Biochemist: The target is a transcriptional antiterminator from Chitinibacteraceae.

Target sequence: MTDYSPISCELHDYLEIACMHRYPLLVERREAPDCLGVALDVFGRHGGEYLRLSTRDGVLDVRLDNLVAITPTEEQARFGRVEYRI

Starting minibinder: NIYKYIYGFLFILYILKNGIDVDPRYLRFALKRLARILKKQGSPEALRLAKEVGKALYYYFGDYDDYYYDYYQ

Here is the predicted structure of the unmutated complex.
Amino acid sequence: MTDYSPISCELHDYLEIACMHRYPLLVERREAPDCLGVALDVFGRHGGEYLRLSTRDGVLDVRLDNLVAITPTEEQARFGRVEYRI
Amino acid sequence: NIYKYIYGFLFILYILKNGIDVDPRYLRFALKRLARILKKQGSPEALRLAKEVGKALYYYFGDYDDYYYDYYQ
Repeated sequence: MTDYSPISCELHDYLEIACMHRYPLLVERREAPDCLGVALDVFGRHGGEYLRLSTRDGVLDVRLDNLVAITPTEEQARFGRVEYRI
Repeated sequence: NIYKYIYGFLFILYILKNGIDVDPRYLRFALKRLARILKKQGSPEALRLAKEVGKALYYYFGDYDDYYYDYYQ
């Protein structure tokens, strides 16, 4: 995965909402195990875009083109599972 | 057309400069979303405005590295 293509504005919006509310997320990833973390920020770096998560093992940055889905684990979340597929 | 984005940006700046009671997380989100829209449009005018939006994000929210390296290069 050397080239990054931006995700749609709609899919970006879900990540930003998660960060604003500090939702704990189940994050499904391409070619990596699912992880649990609190959404901290979405940012751009080195030609890519990343979701920053606070996990039990520390801070993890997931490149947005590696996202398969996010699911807030909080019962009162504004959205359910959102698919990101490339 | 570029003018609706210029007016939207100026409105957000007015809110920030005057300390109007709006949750700053929503203002930051609005500026980030505007920058993404402008970068996707890609015209010279849109990219110039995106750079100004990035400067505002840095000044008001400290979002320098996230936008400077990836949205405005």

Structural biologist: All structures and changes in binding here are computed, not measured.

Biochemist: What do the binder edits F29I, R33D and D70T do?

Structural biologist: That candidate scores below the starting design, which remains the parent, the best design so far. In the parent, F29 rests against target E16 and M20, R33 forms a salt bridge with target D13, and D70 grazes target G47. The candidate has no reliable pose, though an aspartate facing D13 would plausibly be repelled.

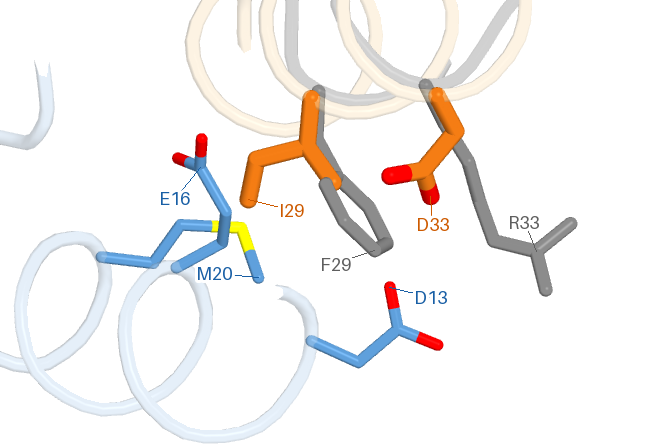
F29I and R33D overlaid on the parent's pose near target D13, E16 and M20, with old side chains gray, new ones orange and target residues blue. The close-ups each come from a single predicted structure, whose polar contacts are dashed; the description keeps to bonds found in a majority of the models.

Biochemist: What about F29M, K32Y and R33T?

Structural biologist: They are predicted to be damaging. The parent's K32 pairs with target E16 and D41 and hydrogen-bonds to the V42 backbone. The new placement is uncertain, but removing positive charges opposite an acidic surface is a likely cost.

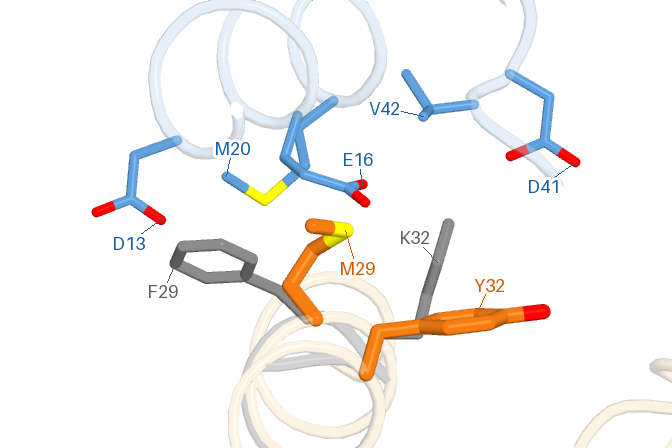
K32Y and F29M overlaid on the parent's pose near target E16, M20 and D41.

Biochemist: And R36M alone?

Structural biologist: A predicted loss. R36 lies against target H12, hydrogen-bonds to it and forms salt bridges with D13 and E16. Methionine is long but uncharged, which suggests that arginine's polar tip matters, although no dependable pose emerges.

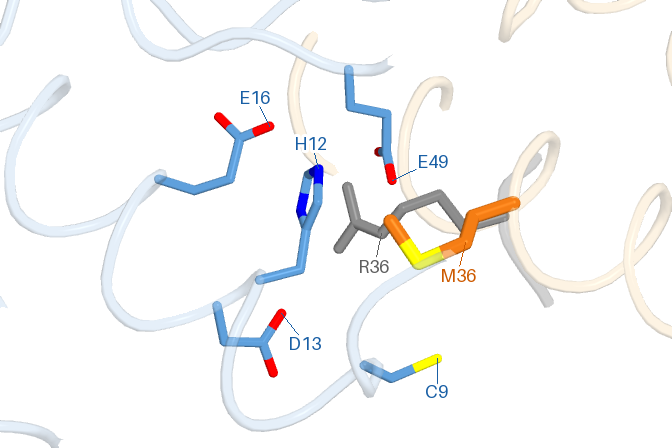
R36M beside target H12, D13 and E16.

Biochemist: How does R36Y fare with Y26R and D70S?

Structural biologist: The calculation disfavors it and cannot place the binder confidently. Y26 and D70 only brush the target in the parent, so losing R36 is the main suspect.

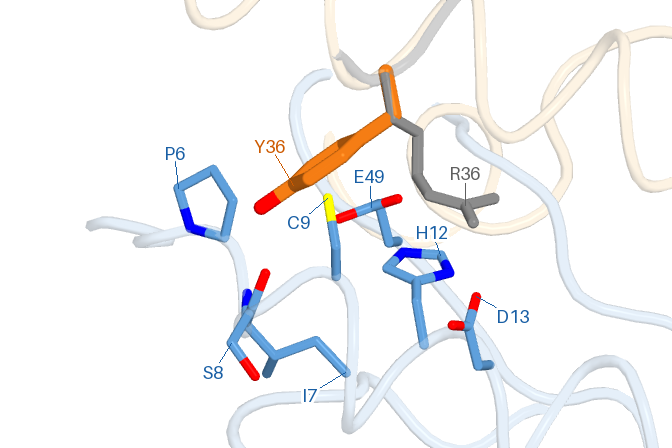
R36Y overlaid on the parent's pose near target C9, H12 and D13.

Biochemist: What happens with F29Q, A46S and Y71D?

Structural biologist: The set is predicted to be harmful, and its pose is unresolved. Binder A46 and Y71 have no lasting target contact in the parent. Polar glutamine may cover target M20 less well than the phenylalanine ring does.

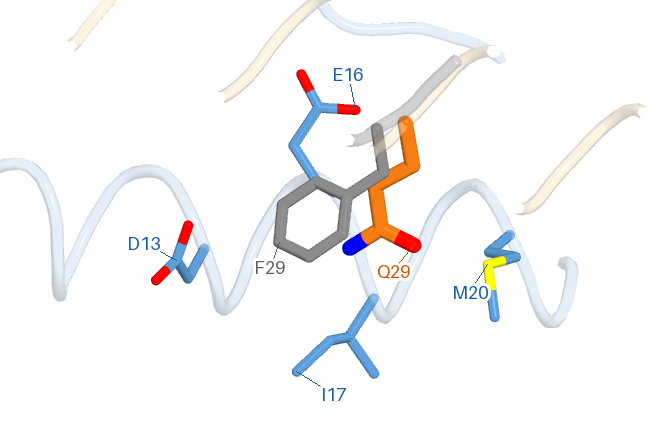
F29Q beside target E16, I17 and M20.

Biochemist: And Y26M, R36Q and D70K?

Structural biologist: This scores below the parent, again without a trustworthy pose. Glutamine can hydrogen-bond but cannot form salt bridges. Like methionine and tyrosine, it lacks the positive charge that position 36 appears to need.

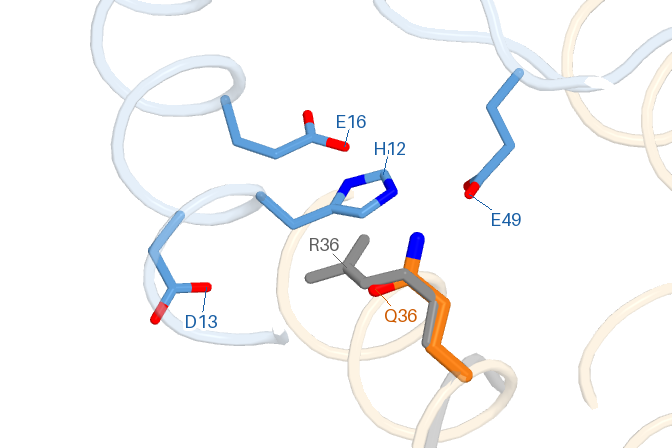
R36Q overlaid on the parent's pose near target H12, D13 and E16.

Biochemist: What of G8I, F11Y and K32R?

Structural biologist: They are predicted to be tolerated, scoring about level, so the parent stays. The binder shifts, and R32 leans on target F43 instead of making lysine's salt bridges and hydrogen bond. New contacts may compensate: binder D23 meets target M20, and R25 hydrogen-bonds to the target's C19 backbone, though it also nears the like-charged target R22.

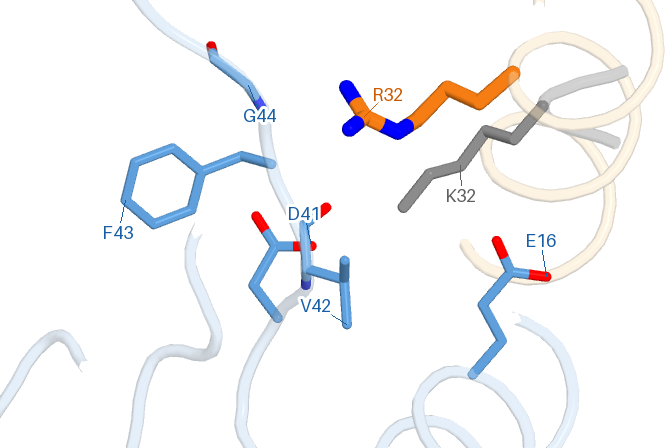
K32R among target E16, D41, V42 and F43.

Biochemist: How about K17E, I37R and D66E?

Structural biologist: A predicted gain, and this becomes the parent. Where I37 makes no stable contact, R37 reaches target C9 and pairs with D13. E66 keeps the backbone hydrogen bond to target G44, while adding contact with R45 and a hydrogen bond to the H46 backbone, perhaps through its extra length. Either edit could help, while E17 stays off the interface. Elsewhere, binder F29 gains target I17 and K40 gains target C9, while R36 loses its bridge to E16.

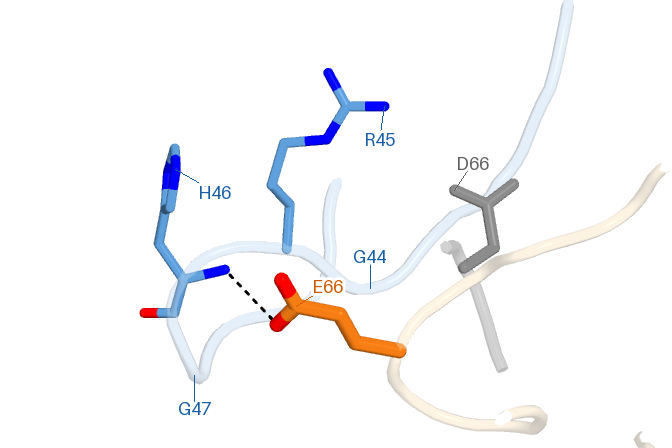
D66E near target G44, R45 and H46, with the old binder overlaid on the new pose.

Biochemist: What do R25S, K40H and A50V give?

Structural biologist: They are disfavored by the calculation. S25 loses arginine's hydrogen bond to the target's M20 backbone, H40 still touches target C9, and position 50 remains out of contact. Binder F29 also slides from target E16 and I17 to C19 and D41, possibly a poorer seat.

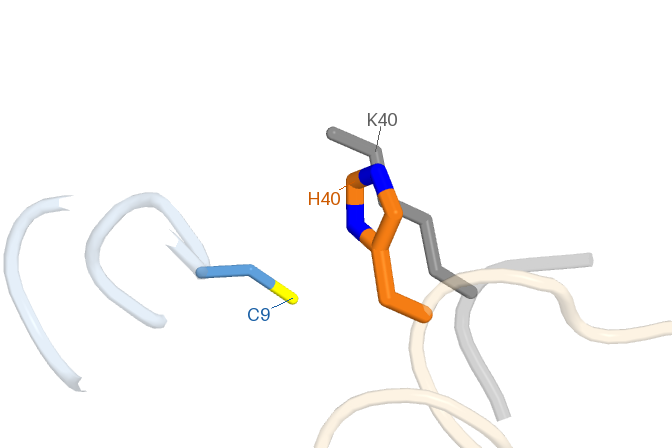
K40H beside target C9.

Biochemist: And G54A by itself?

Structural biologist: It is predicted to be helpful and is carried forward. Neither residue at this site in the binder's third helix holds on to the target. Alanine favors helices more than glycine does, so it may steady the fold. Binder Y67 also gains contact with target P6.

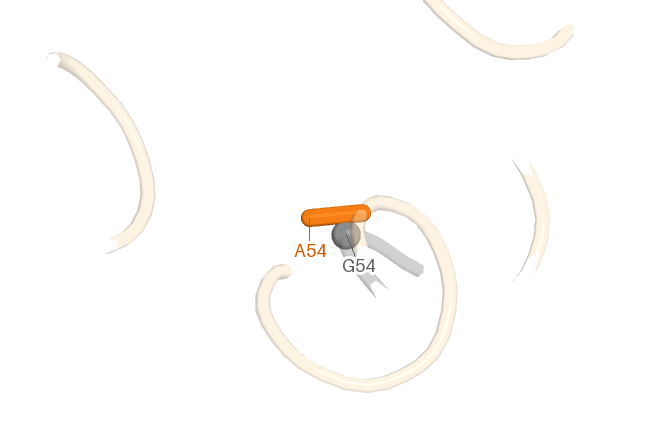
G54A, with no target residue close enough to draw.

Biochemist: What about Y26I, K40H and Y72F?

Structural biologist: That scores below the new parent. I26 only skims target M20, where tyrosine sits firmly, and F29 loses target I17. H40 retains target C9, and neither ring at 72 engages the target. Looser hydrophobic packing may be the cost.

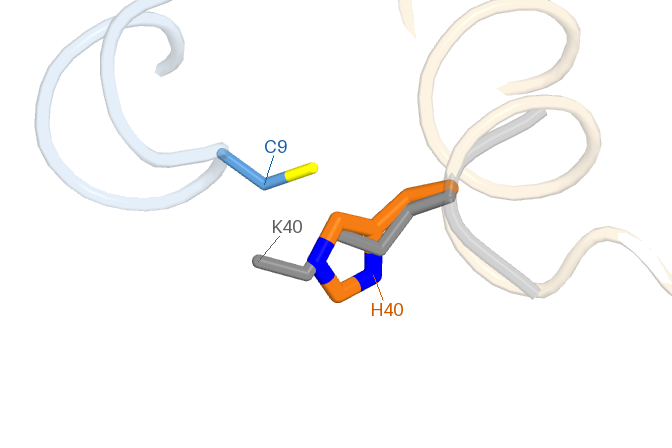
K40H and target C9.

Biochemist: And R25S, Y26I and K40H together?

Structural biologist: A predicted loss. Positions 25 and 26 largely let go of target M20, K32 loses its bridge to target E16, and F29 leaves target I17. Every candidate with K40H keeps the C9 contact yet loses I17, which casts suspicion on histidine without isolating it.

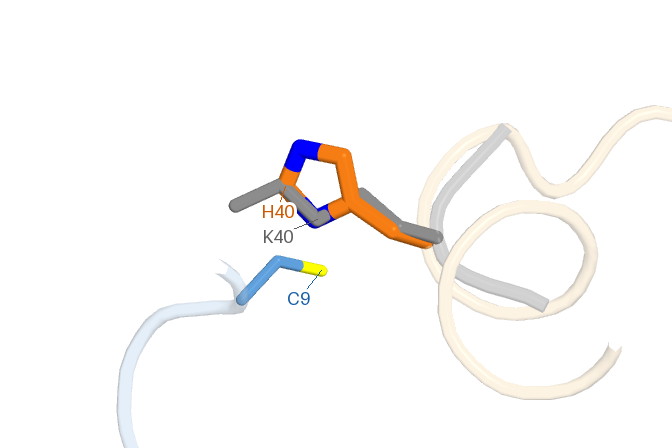
K40H next to target C9.

Biochemist: What does Y67F do?

Structural biologist: It is predicted to be harmful. Both rings lie against target P6 and E49 from the binder's loop, so the contacts do not explain why the hydroxyl seems useful.

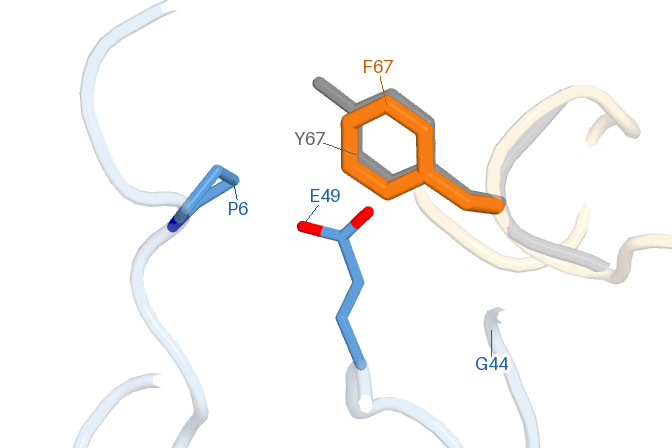
Y67F near target P6, G44 and E49.

Biochemist: How do Y26H, K32Q and R37Q fare?

Structural biologist: The calculation disfavors them. In a shifted pose, H26 still meets target M20 and Q32 keeps the hydrogen bond to target V42. However, the glutamines give up the salt bridges from 32 to target E16 and D41 and from 37 to D13. Lost charge pairing is the likeliest cause.

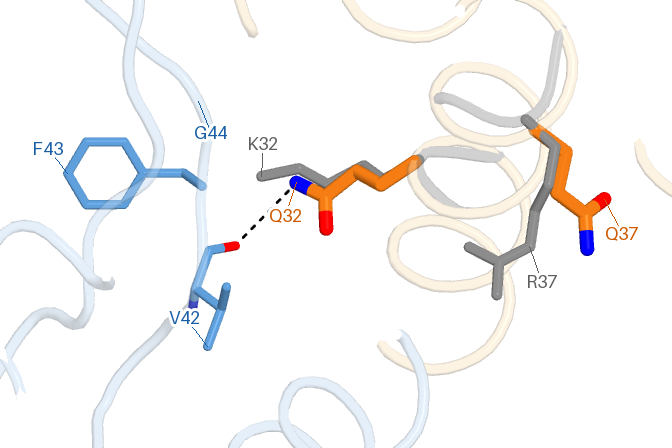
K32Q and R37Q with target V42, F43 and G44, the old binder overlaid on the new pose.

Biochemist: What about G8A, Y26I and Y72F?

Structural biologist: A large predicted gain, making this the parent. F72 settles against target G44, G47 and G48, where Y72 has no steady contact. Glycines leave backbone exposed, which can suit a flat ring. I26 releases target M20, A8 makes no contact, and binder Y64 gains target R45. Since Y26I and Y72F score below the same parent when combined with K40H, context matters: A8 may stabilize the first helix, keeping K40 may help, or both.

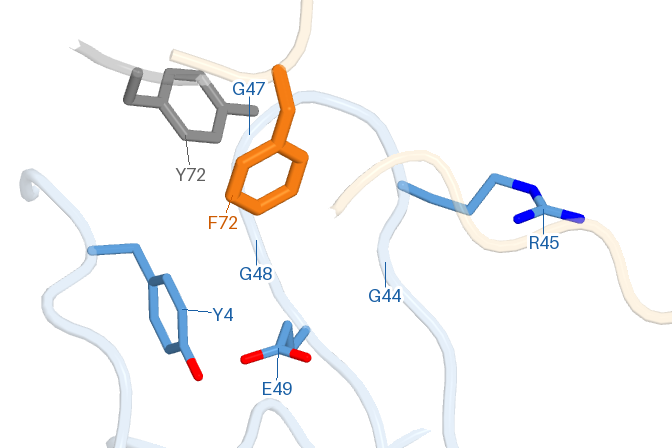
Y72F near target G44, G47 and G48, with the old binder overlaid on the new pose.

Biochemist: And R25S, A50V and V53I?

Structural biologist: They are predicted to be advantageous, and all are kept. S25 touches target M20, as R25 does in this parent. Arginine's hydrogen bond is already absent, so serine may cost less than before. V50 and I53 make no target contact and might improve the binder's own packing. Binder D63 also moves clear of the like-charged target D41, while Y64 loses target R45.

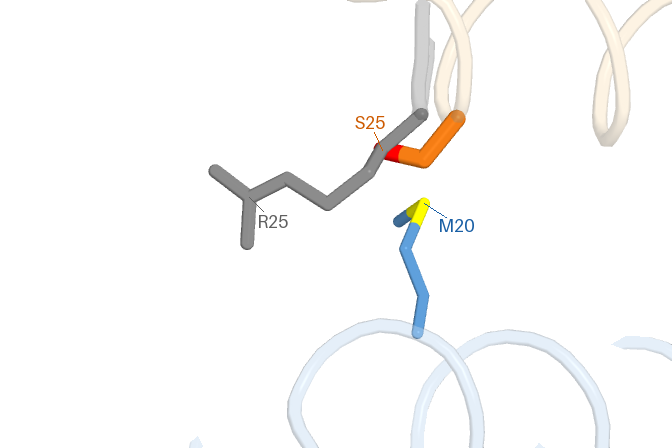
R25S beside target M20.

Biochemist: What happens with R28N, R33M and F72I?

Structural biologist: That candidate scores far below the parent. N28 loses the salt bridge to target D41, and M33 loses the one to D13. I72 still meets target Y4 and G47 but no longer G48. Both lost charge and reduced packing could contribute.

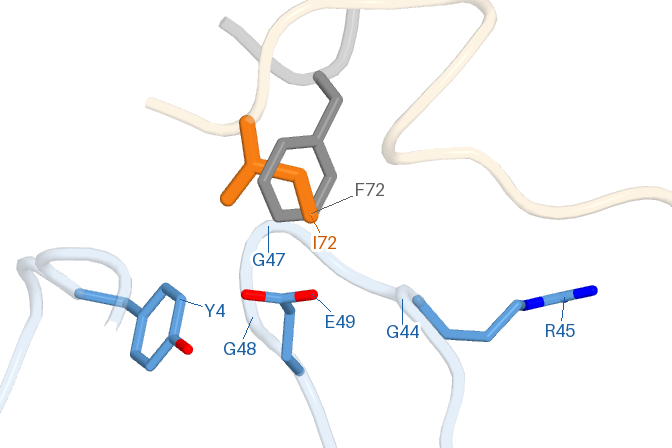
F72I near target Y4, G47 and G48.

Biochemist: Which design is best overall?

Structural biologist: The one carrying G8A, K17E, R25S, Y26I, I37R, A50V, V53I, G54A, D66E and Y72F. It scores far above the start, with a confidently predicted interface.

Final sequence: NIYKYIYAFLFILYILENGIDVDPSILRFALKRLARRLKKQGSPEALRLVKEIAKALYYYFGDYDEYYYDYFQ

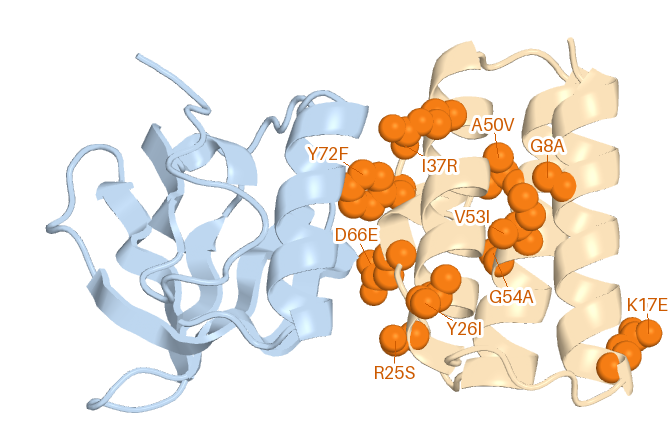
The final complex, with the target pale blue, the binder pale orange and side chains changed from the start as orange spheres.

Biochemist: So what does this target want from a binder?

Structural biologist: The predictions favor long, positive side chains along the second helix, facing the target's acids. In the final model, binder R28 pairs with D41, K32 with E16, R33 and R37 with D13, and R36 with E49 while hydrogen-bonding to H12. Aromatic F29 covers target I17 and M20, and K40 rests on target C9.

In the binder's loop, they favor glutamate at 66 along target G44 to H46, tyrosine at 67 against target P6 and E49, and phenylalanine at 72 over target Y4, G47 and G48. Away from the interface, alanine is preferred to glycine at 54, and possibly at 8.

They argue against neutralizing or reversing the helix's bridging charges, replacing F29, placing histidine at 40 or removing Y67's hydroxyl. Of those warnings, only the ones for R36 and Y67 rest on single edits.